# Side-chain variation in a nanobody against a DUF6908 domain-containing protein

The nanobody covers a mixed surface of its target, a DUF6908 domain-containing protein, where a helical stretch lies beside strands and loops. Aromatic and methionine side chains give this surface a nonpolar character, while aspartates and amides offer hydrogen bonds. All structures and binding changes described here come from computational prediction, and none was measured experimentally.

Target sequence: MSAKTIYKTLAPFFDAVDGTEEKALKFTAPGYMDLCIEALGYNDHEGRPVYSVAHYGEQNGDLMRDPDVTMGVDRETGTVEPLTYQNDYIGHYWEVYTDFVDGKPTKYYPAMKKDLAAMVTAWAKNIKAQGFNPAVHA

Starting nanobody: DVQLVESGGGLVQPGGSLRLSCVASGFTLSMYYMGWVRQAPGKGLEWVSEIYFAGITAYADSVKGRFAISRDNAKNTLYLQMNRLKPEDTAVYYCARGEFGQSPLAYAGQGTQVTVSS

Co-folded model of the target and the binder:
């Protein structure tokens, strides 16, 4: 299941972020854009702590999310679920869950959930292959 | 070796259509998100379109409703159908393999010229 696969790779990075006062770290690997991870300080609709995982580019001096994916992290089940996707170069923003009533979504997008999970699974593989290390950060 | 070869560009009148092709080798196209970027004369790179793993597509506002991205997994080929072309669409078009943490052109082909002119 992609949720467990994502967790295996990213959990050490989330743990490193949790160990900081700022709840944010910029991880580095030679030849690749920095990997920026931040604990956002809130829980999603399932009570899972939410993290932002992002690469940033630059356009005319402005930081451009390329992309920024928020993720709910469940350490009890060892799973990660991507929740939102943002890419500033294309002005594109996806939300998997919408139309919240009393903090619970009444609508979700199955194709988007599947695509985003597949995208983040591939991203986690790239992070590992590119040599990012939870102990190596700016 | 990862290689992407774009083709199908050319000179076309405003309102016309072109279909760009991108043949991938050295990797399985359907295992990556894929896209098209373009560079107009004297300008920077502009993202045009992407196709994601489950087949969701995304388009820049400037081409939405006119362009259609698709893929043929059996031929390891990505396509961009361009309809109702405008002079502003004149550019070199590059097929790009999406990999987070890399420049779009790090895994892009040589490009194919599209010129929209009377």

Residues are numbered sequentially along each chain, without an antibody numbering scheme. All changes are in the binder, and target residues are identified as such. Each mutant is made from, and compared with, the best design so far, called the incumbent.

## 1. A58Y

Binder A58 rests against H92, on a target strand. Replacing it with tyrosine leaves computed binding about level, and the starting design remains the incumbent. Y58 keeps that contact and reaches target W94, to which it hydrogen-bonds. Losses elsewhere may offset this, since binder I56 parts from target W94 and M112.

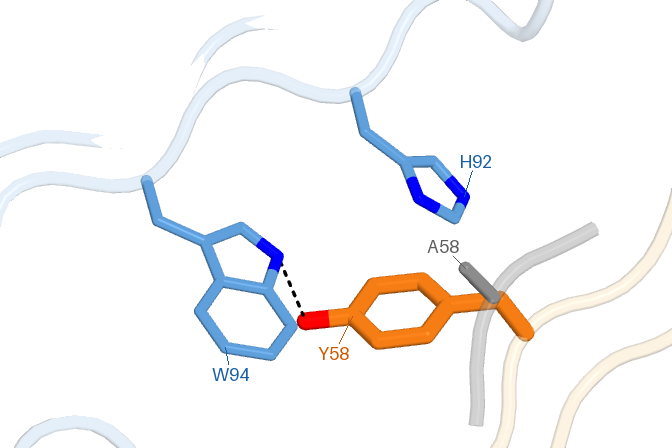
A58Y beside target H92 and W94, with the old side chain gray, the new one orange and target residues blue. Dashes in these pictures mark polar contacts in a single prediction; the discussion ignores those that don't recur across predictions.

## 2. F53R

Binder F53 lies on the target's helical A118 and M119, and its backbone bonds to target D115. With arginine here, predicted affinity decreases. The mutant cannot be placed reliably, but a charged side chain is plausibly a poor cover for this nonpolar patch.

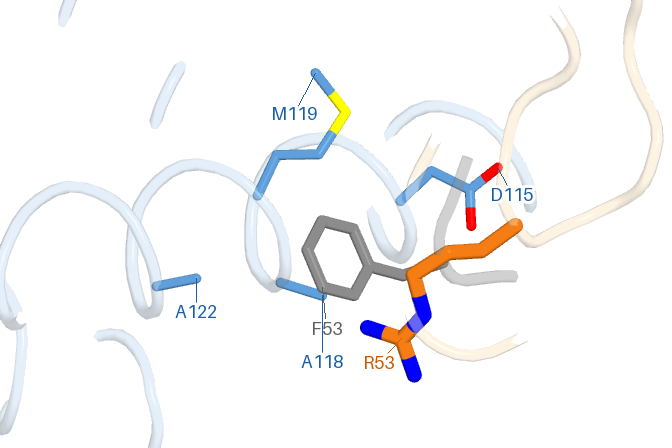
F53R with target D115, A118, M119 and A122.

## 3. I56S

Serine replaces binder I56, which touches target W94, A111, M112 and D115. The change is predicted to be tolerated, without gain, and is not kept. S56 retains the contact with W94 and a backbone bond to D115, and adds a side-chain bond to that aspartate, which may compensate for the lost packing.

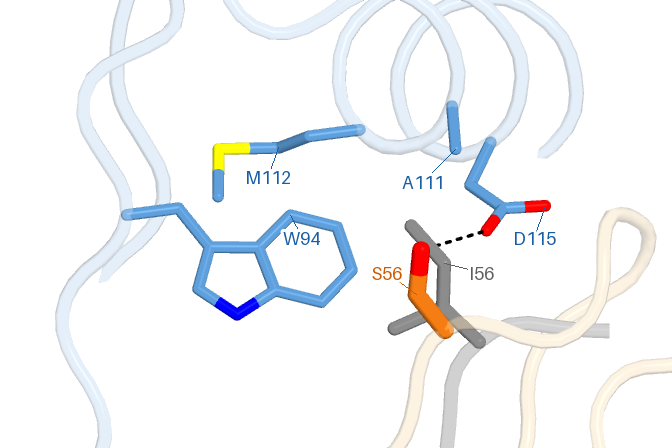
I56S with target W94, A111, M112 and D115.

## 4. A58H

The binder's A58, next to target H92, becomes histidine. The predicted effect is negative. No dependable binding geometry emerges, so contacts cannot explain why this ring fares worse than tyrosine.

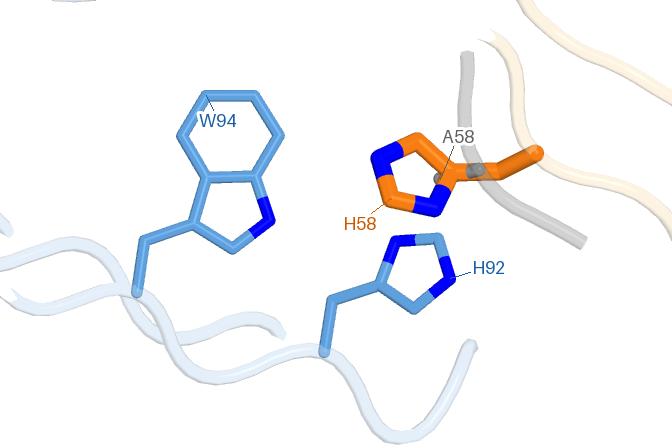
A58H with target H92 and W94.

## 5. Y52K

Binder Y52 sits against target W94 and M119. When lysine takes its place, computed binding goes down. The mutant's orientation is uncertain, although a flexible, charged chain probably suits these neighbours less than a broad aromatic face does.

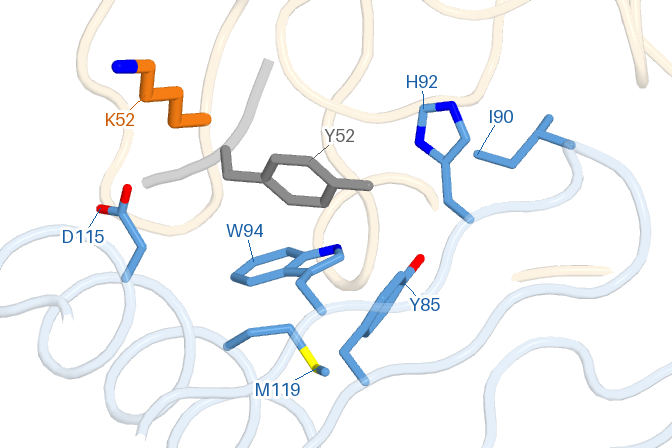
Y52K with target Y85, I90, H92, W94, D115 and M119.

## 6. Y52H

Histidine now replaces the same tyrosine beside target W94 and M119. This is predicted to diminish binding, and the complex is again poorly defined. A ring alone seems insufficient, perhaps because imidazole is smaller and more polar.

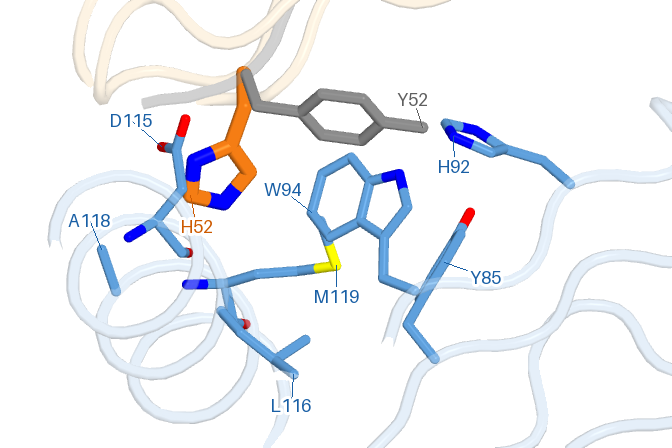
Y52H laid onto the earlier design's pose, with target residues including Y85, H92, W94 and M119.

## 7. I56M

Binder I56, in contact with target W94, A111, M112 and D115, becomes methionine. Predicted affinity increases, making this mutant the incumbent. M56 has the same partners and the same backbone bond to D115, so the contacts do not explain the gain; an unbranched chain may simply settle among them more easily.

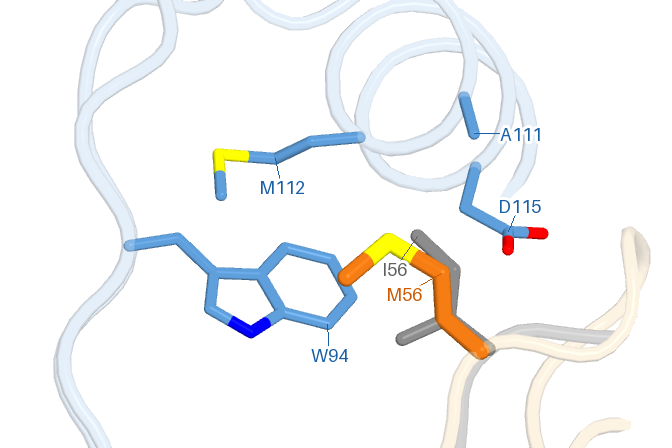
I56M with target W94, A111, M112 and D115.

## 8. A58K

Lysine is substituted for binder A58, where it meets target H92. The change is predicted to be severely damaging. There is no trustworthy structure to inspect, but confining a charge beside the target's aromatic strand residues could be costly.

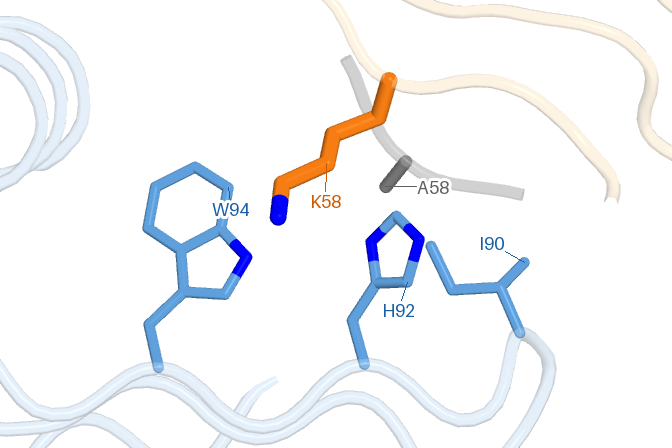
A58K with target I90, H92 and W94.

## 9. P104G

P104, in the binder's third hypervariable loop (CDR3), makes no steady contact with the target. With glycine in its place, computed binding goes up sharply, and the new incumbent carries both M56 and G104.

G104 itself only grazes target D66. However, the backbone of binder G101 gains a bond to target H55, and binder F53 reaches target A122, while some other contacts lapse. Removing proline's backbone constraint probably lets the loop seat itself better.

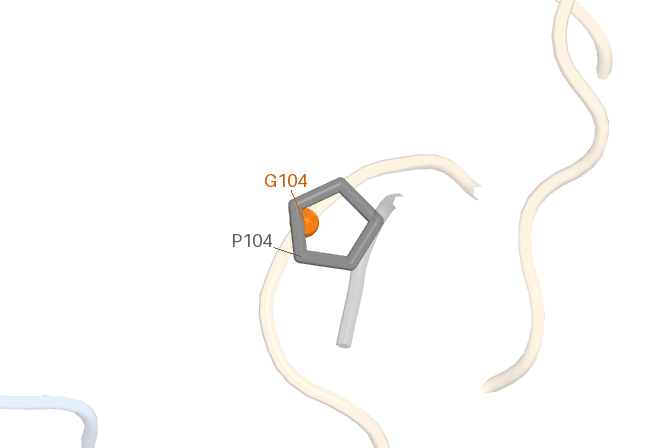
P104G, with no target residue close enough to be drawn.

## 10. M56I

The incumbent's M56, which lies against target W94, M112 and D115, reverts to isoleucine. Predicted affinity decreases steeply, so methionine stays. I56 keeps these partners and adds target A111, but binder A58 loses target H92. The direction agrees with mutant 7, though the contacts hardly account for the size.

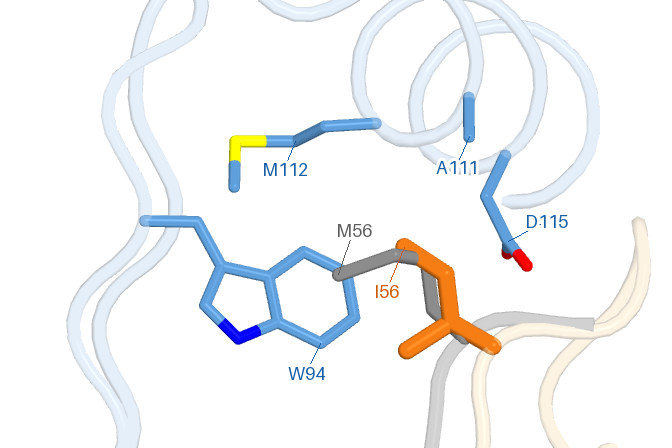
M56I with target W94, A111, M112 and D115.

## 11. M56N

Asparagine replaces binder M56 among target W94, M112 and D115. The predicted effect is strongly negative. N56 hydrogen-bonds to target D115 and the backbone of target A111 but leaves W94 and M112, and the bond from binder G55 to D115 disappears. Since serine was tolerated in the starting design, polarity alone is an unlikely cause; geometry and sequence background probably matter too.

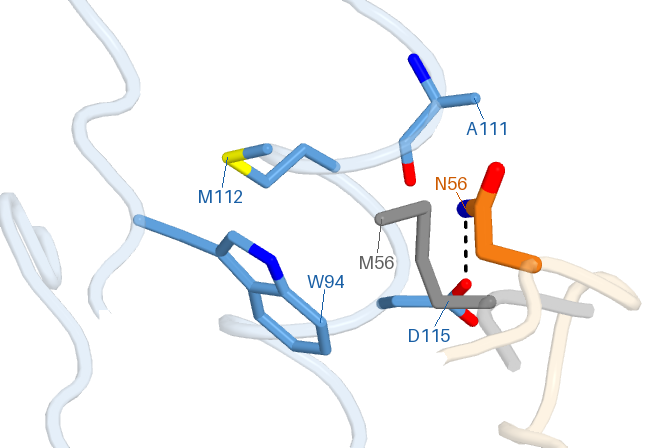
M56N with target W94, A111, M112 and D115.

## 12. M56I, A58Y and A106G

This mutant combines M56I, beside target W94, M112 and D115, with A58Y, beside target H92, and A106G, at a position lacking steady target contact. Computed binding goes down markedly. The complex is not reliably modelled, and the loss cannot be assigned to any one change.

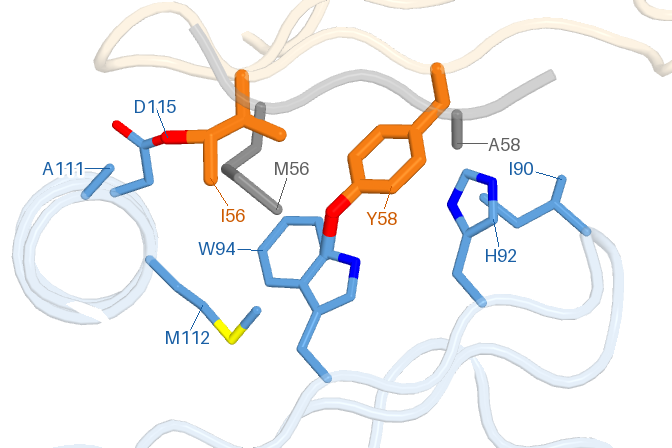
M56I and A58Y with target I90, H92, W94, A111, M112 and D115.

## 13. A58Y, S103G and A106G

Here A58Y and A106G accompany S103G. In the incumbent, A58 touches target H92, S103 brushes target M33 and D66, and A106 has no consistent partner. The combination is predicted to diminish binding and is set aside.

Y58 bonds to target W94 and the G103 backbone to target D66, but the backbones of binder F100 and G101 lose their bonds to target Q130 and M33, respectively. The loop appears to exchange one attachment for another, though no single change is isolated.

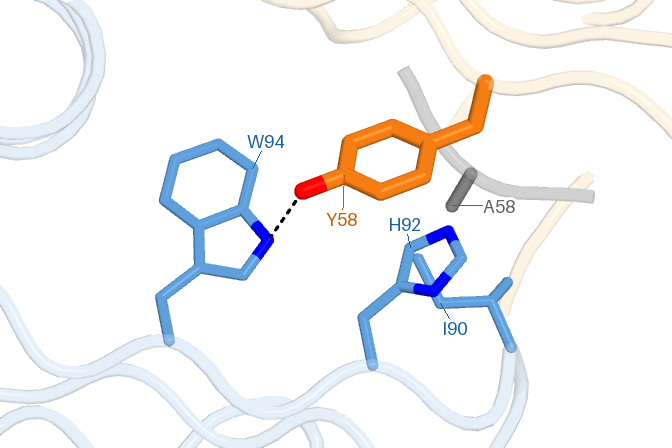
A58Y with target I90, H92 and W94.

## 14. A54W

Binder A54 fits against the target helix at K114 and D115, with its backbone bonded to the latter. Tryptophan at this position is predicted to be highly damaging. No reliable arrangement is found; the likely difficulty is that an indole needs more room than such a close approach allows.

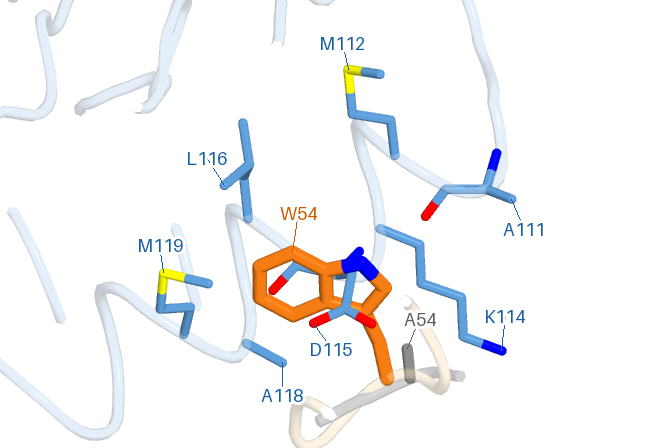
A54W laid onto the earlier design's pose, with target residues including A111, K114, D115 and A118.

## 15. A58Y

Tyrosine alone again replaces binder A58 at target H92, now with M56 and G104 present. Predicted affinity decreases greatly. Y58 touches target H92 and W94 without the hydrogen bond seen in mutant 1, and the backbones of binder G55 and M56 release target D115. In this background, the larger ring may displace the neighbouring loop from the helix.

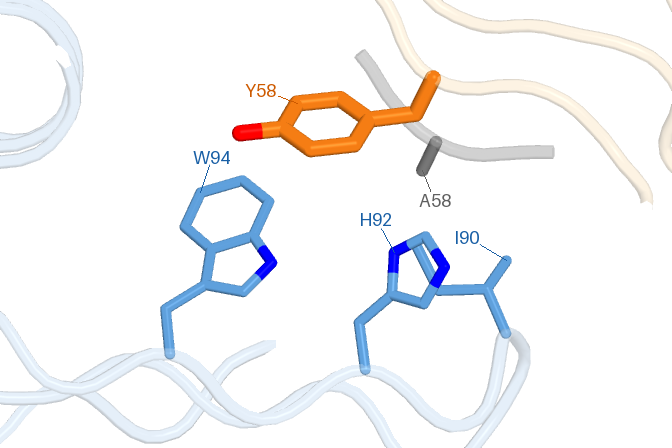
A58Y with target I90, H92 and W94.

## 16. M56I, A58Y and S103G

M56I, A58Y and S103G are made together. Beforehand, M56 contacts target W94, M112 and D115, A58 meets target H92, and S103 skims target M33 and D66. The set is predicted to boost binding and passes into the incumbent alongside G104.

I56 preserves methionine's contacts, Y58 hydrogen-bonds to target W94, and the G103 backbone bonds to target D66. Binder M31 also engages target A122, K125 and N126, although CDR3 backbone bonds to target H55 and Q130 are lost. M56I and A58Y were each strongly unfavourable alone in this background, so the changes appear to depend on one another.

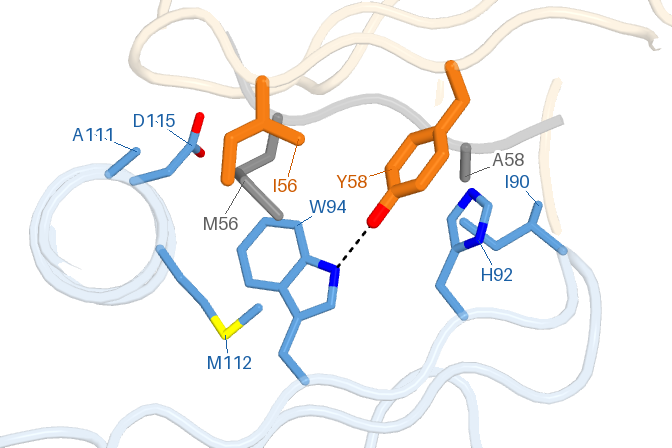
M56I and A58Y with target I90, H92, W94, A111, M112 and D115.

## 17. M31D, I56S and Y58F

M31D alters a residue lying on target A122 and K125, I56S one packed against target W94, M112 and D115, and Y58F one bonded to target W94. Together, their predicted effect is heavily negative.

D31 forms a salt bridge with target K125 and S56 bonds to target D115, but both give up their packing. F58 touches target H92 and W94 without a hydrogen bond. The new polar contacts apparently fail to repay these losses, though each change's share is unknown.

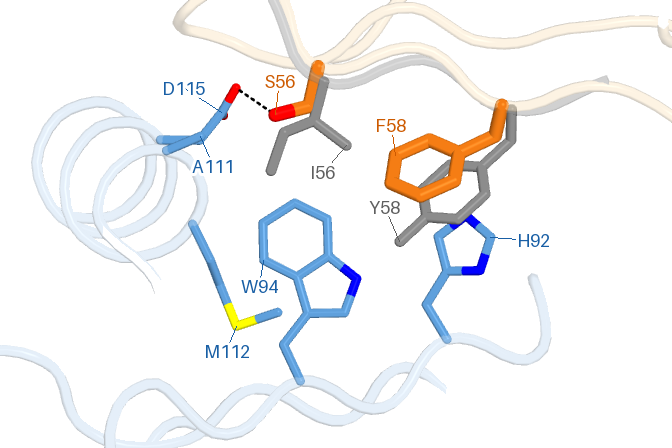
I56S and Y58F with target H92, W94, A111, M112 and D115.

## 18. Y52W

In the incumbent, Y52 hydrogen-bonds to target Y85 and is further surrounded by target I90, H92, W94 and M119. On changing it to tryptophan, computed binding goes down substantially. W52 loses the hydrogen bond and the contacts with I90 and H92, while binder I56 leaves target W94 and M112. The site seems closely matched to tyrosine's size and hydroxyl.

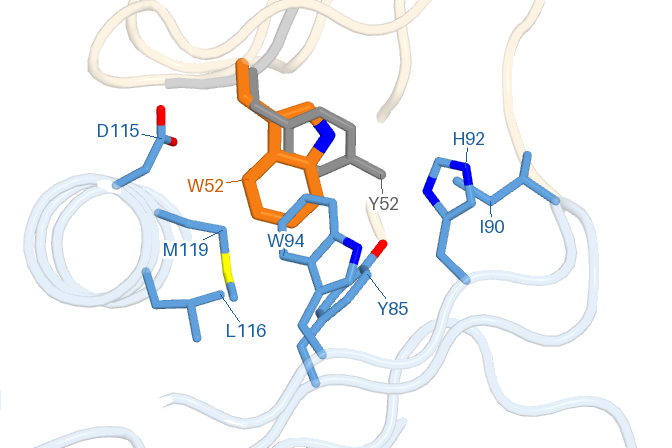
Y52W with target residues including Y85, I90, H92, W94 and M119.

## The resulting design and the target's preferences

Mutant 16 is the best design overall. It differs from the start by A58Y, S103G and P104G, with position 56 back at isoleucine. Its interface is confidently modelled, and its predicted binding is far stronger than that of the start.

Final sequence: DVQLVESGGGLVQPGGSLRLSCVASGFTLSMYYMGWVRQAPGKGLEWVSEIYFAGITYYADSVKGRFAISRDNAKNTLYLQMNRLKPEDTAVYYCARGEFGQGGLAYAGQGTQVTVSS

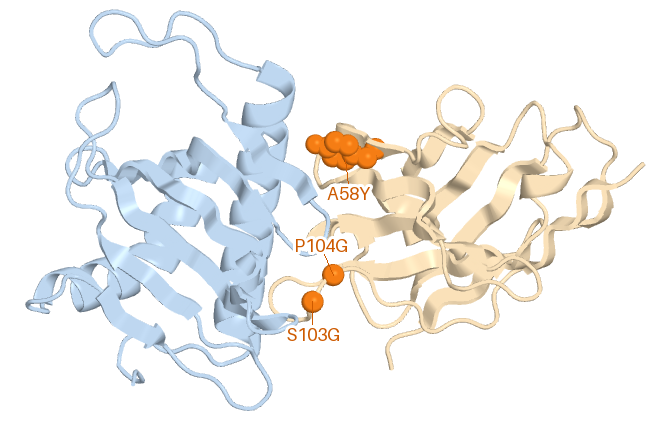
The whole final complex, with the target pale blue, the binder pale orange and the side chains that differ from the start as orange spheres.

The predictions favor an aromatic core around target M119. Binder position 52 is best served by tyrosine, which also bonds to target Y85; lysine, histidine and tryptophan all fare worse. Binder F53 covers the nonpolar helix face and is preferred to arginine. Binder F100, never varied, lies against target P67, Y85, M119 and W123.

Target aspartates anchor the binder's backbone in the model. D115 holds binder residues 53 to 56, where a small alanine at 54 is much preferred to tryptophan. D66 holds binder residues 101 to 103, and the predictions favor glycine over proline at 104, with glycine at 103 supported only in combination.

Binder positions 56 and 58, around target W94, are best chosen together: methionine with alanine, or, better, isoleucine with tyrosine when G103 is also present. Polar residues at 56 bring no predicted gain, and lysine or histidine at 58 is disfavored. More generally, the predictions argue against placing charge on the nonpolar core, adding bulk against the helix, or giving up packing for an extra polar bond.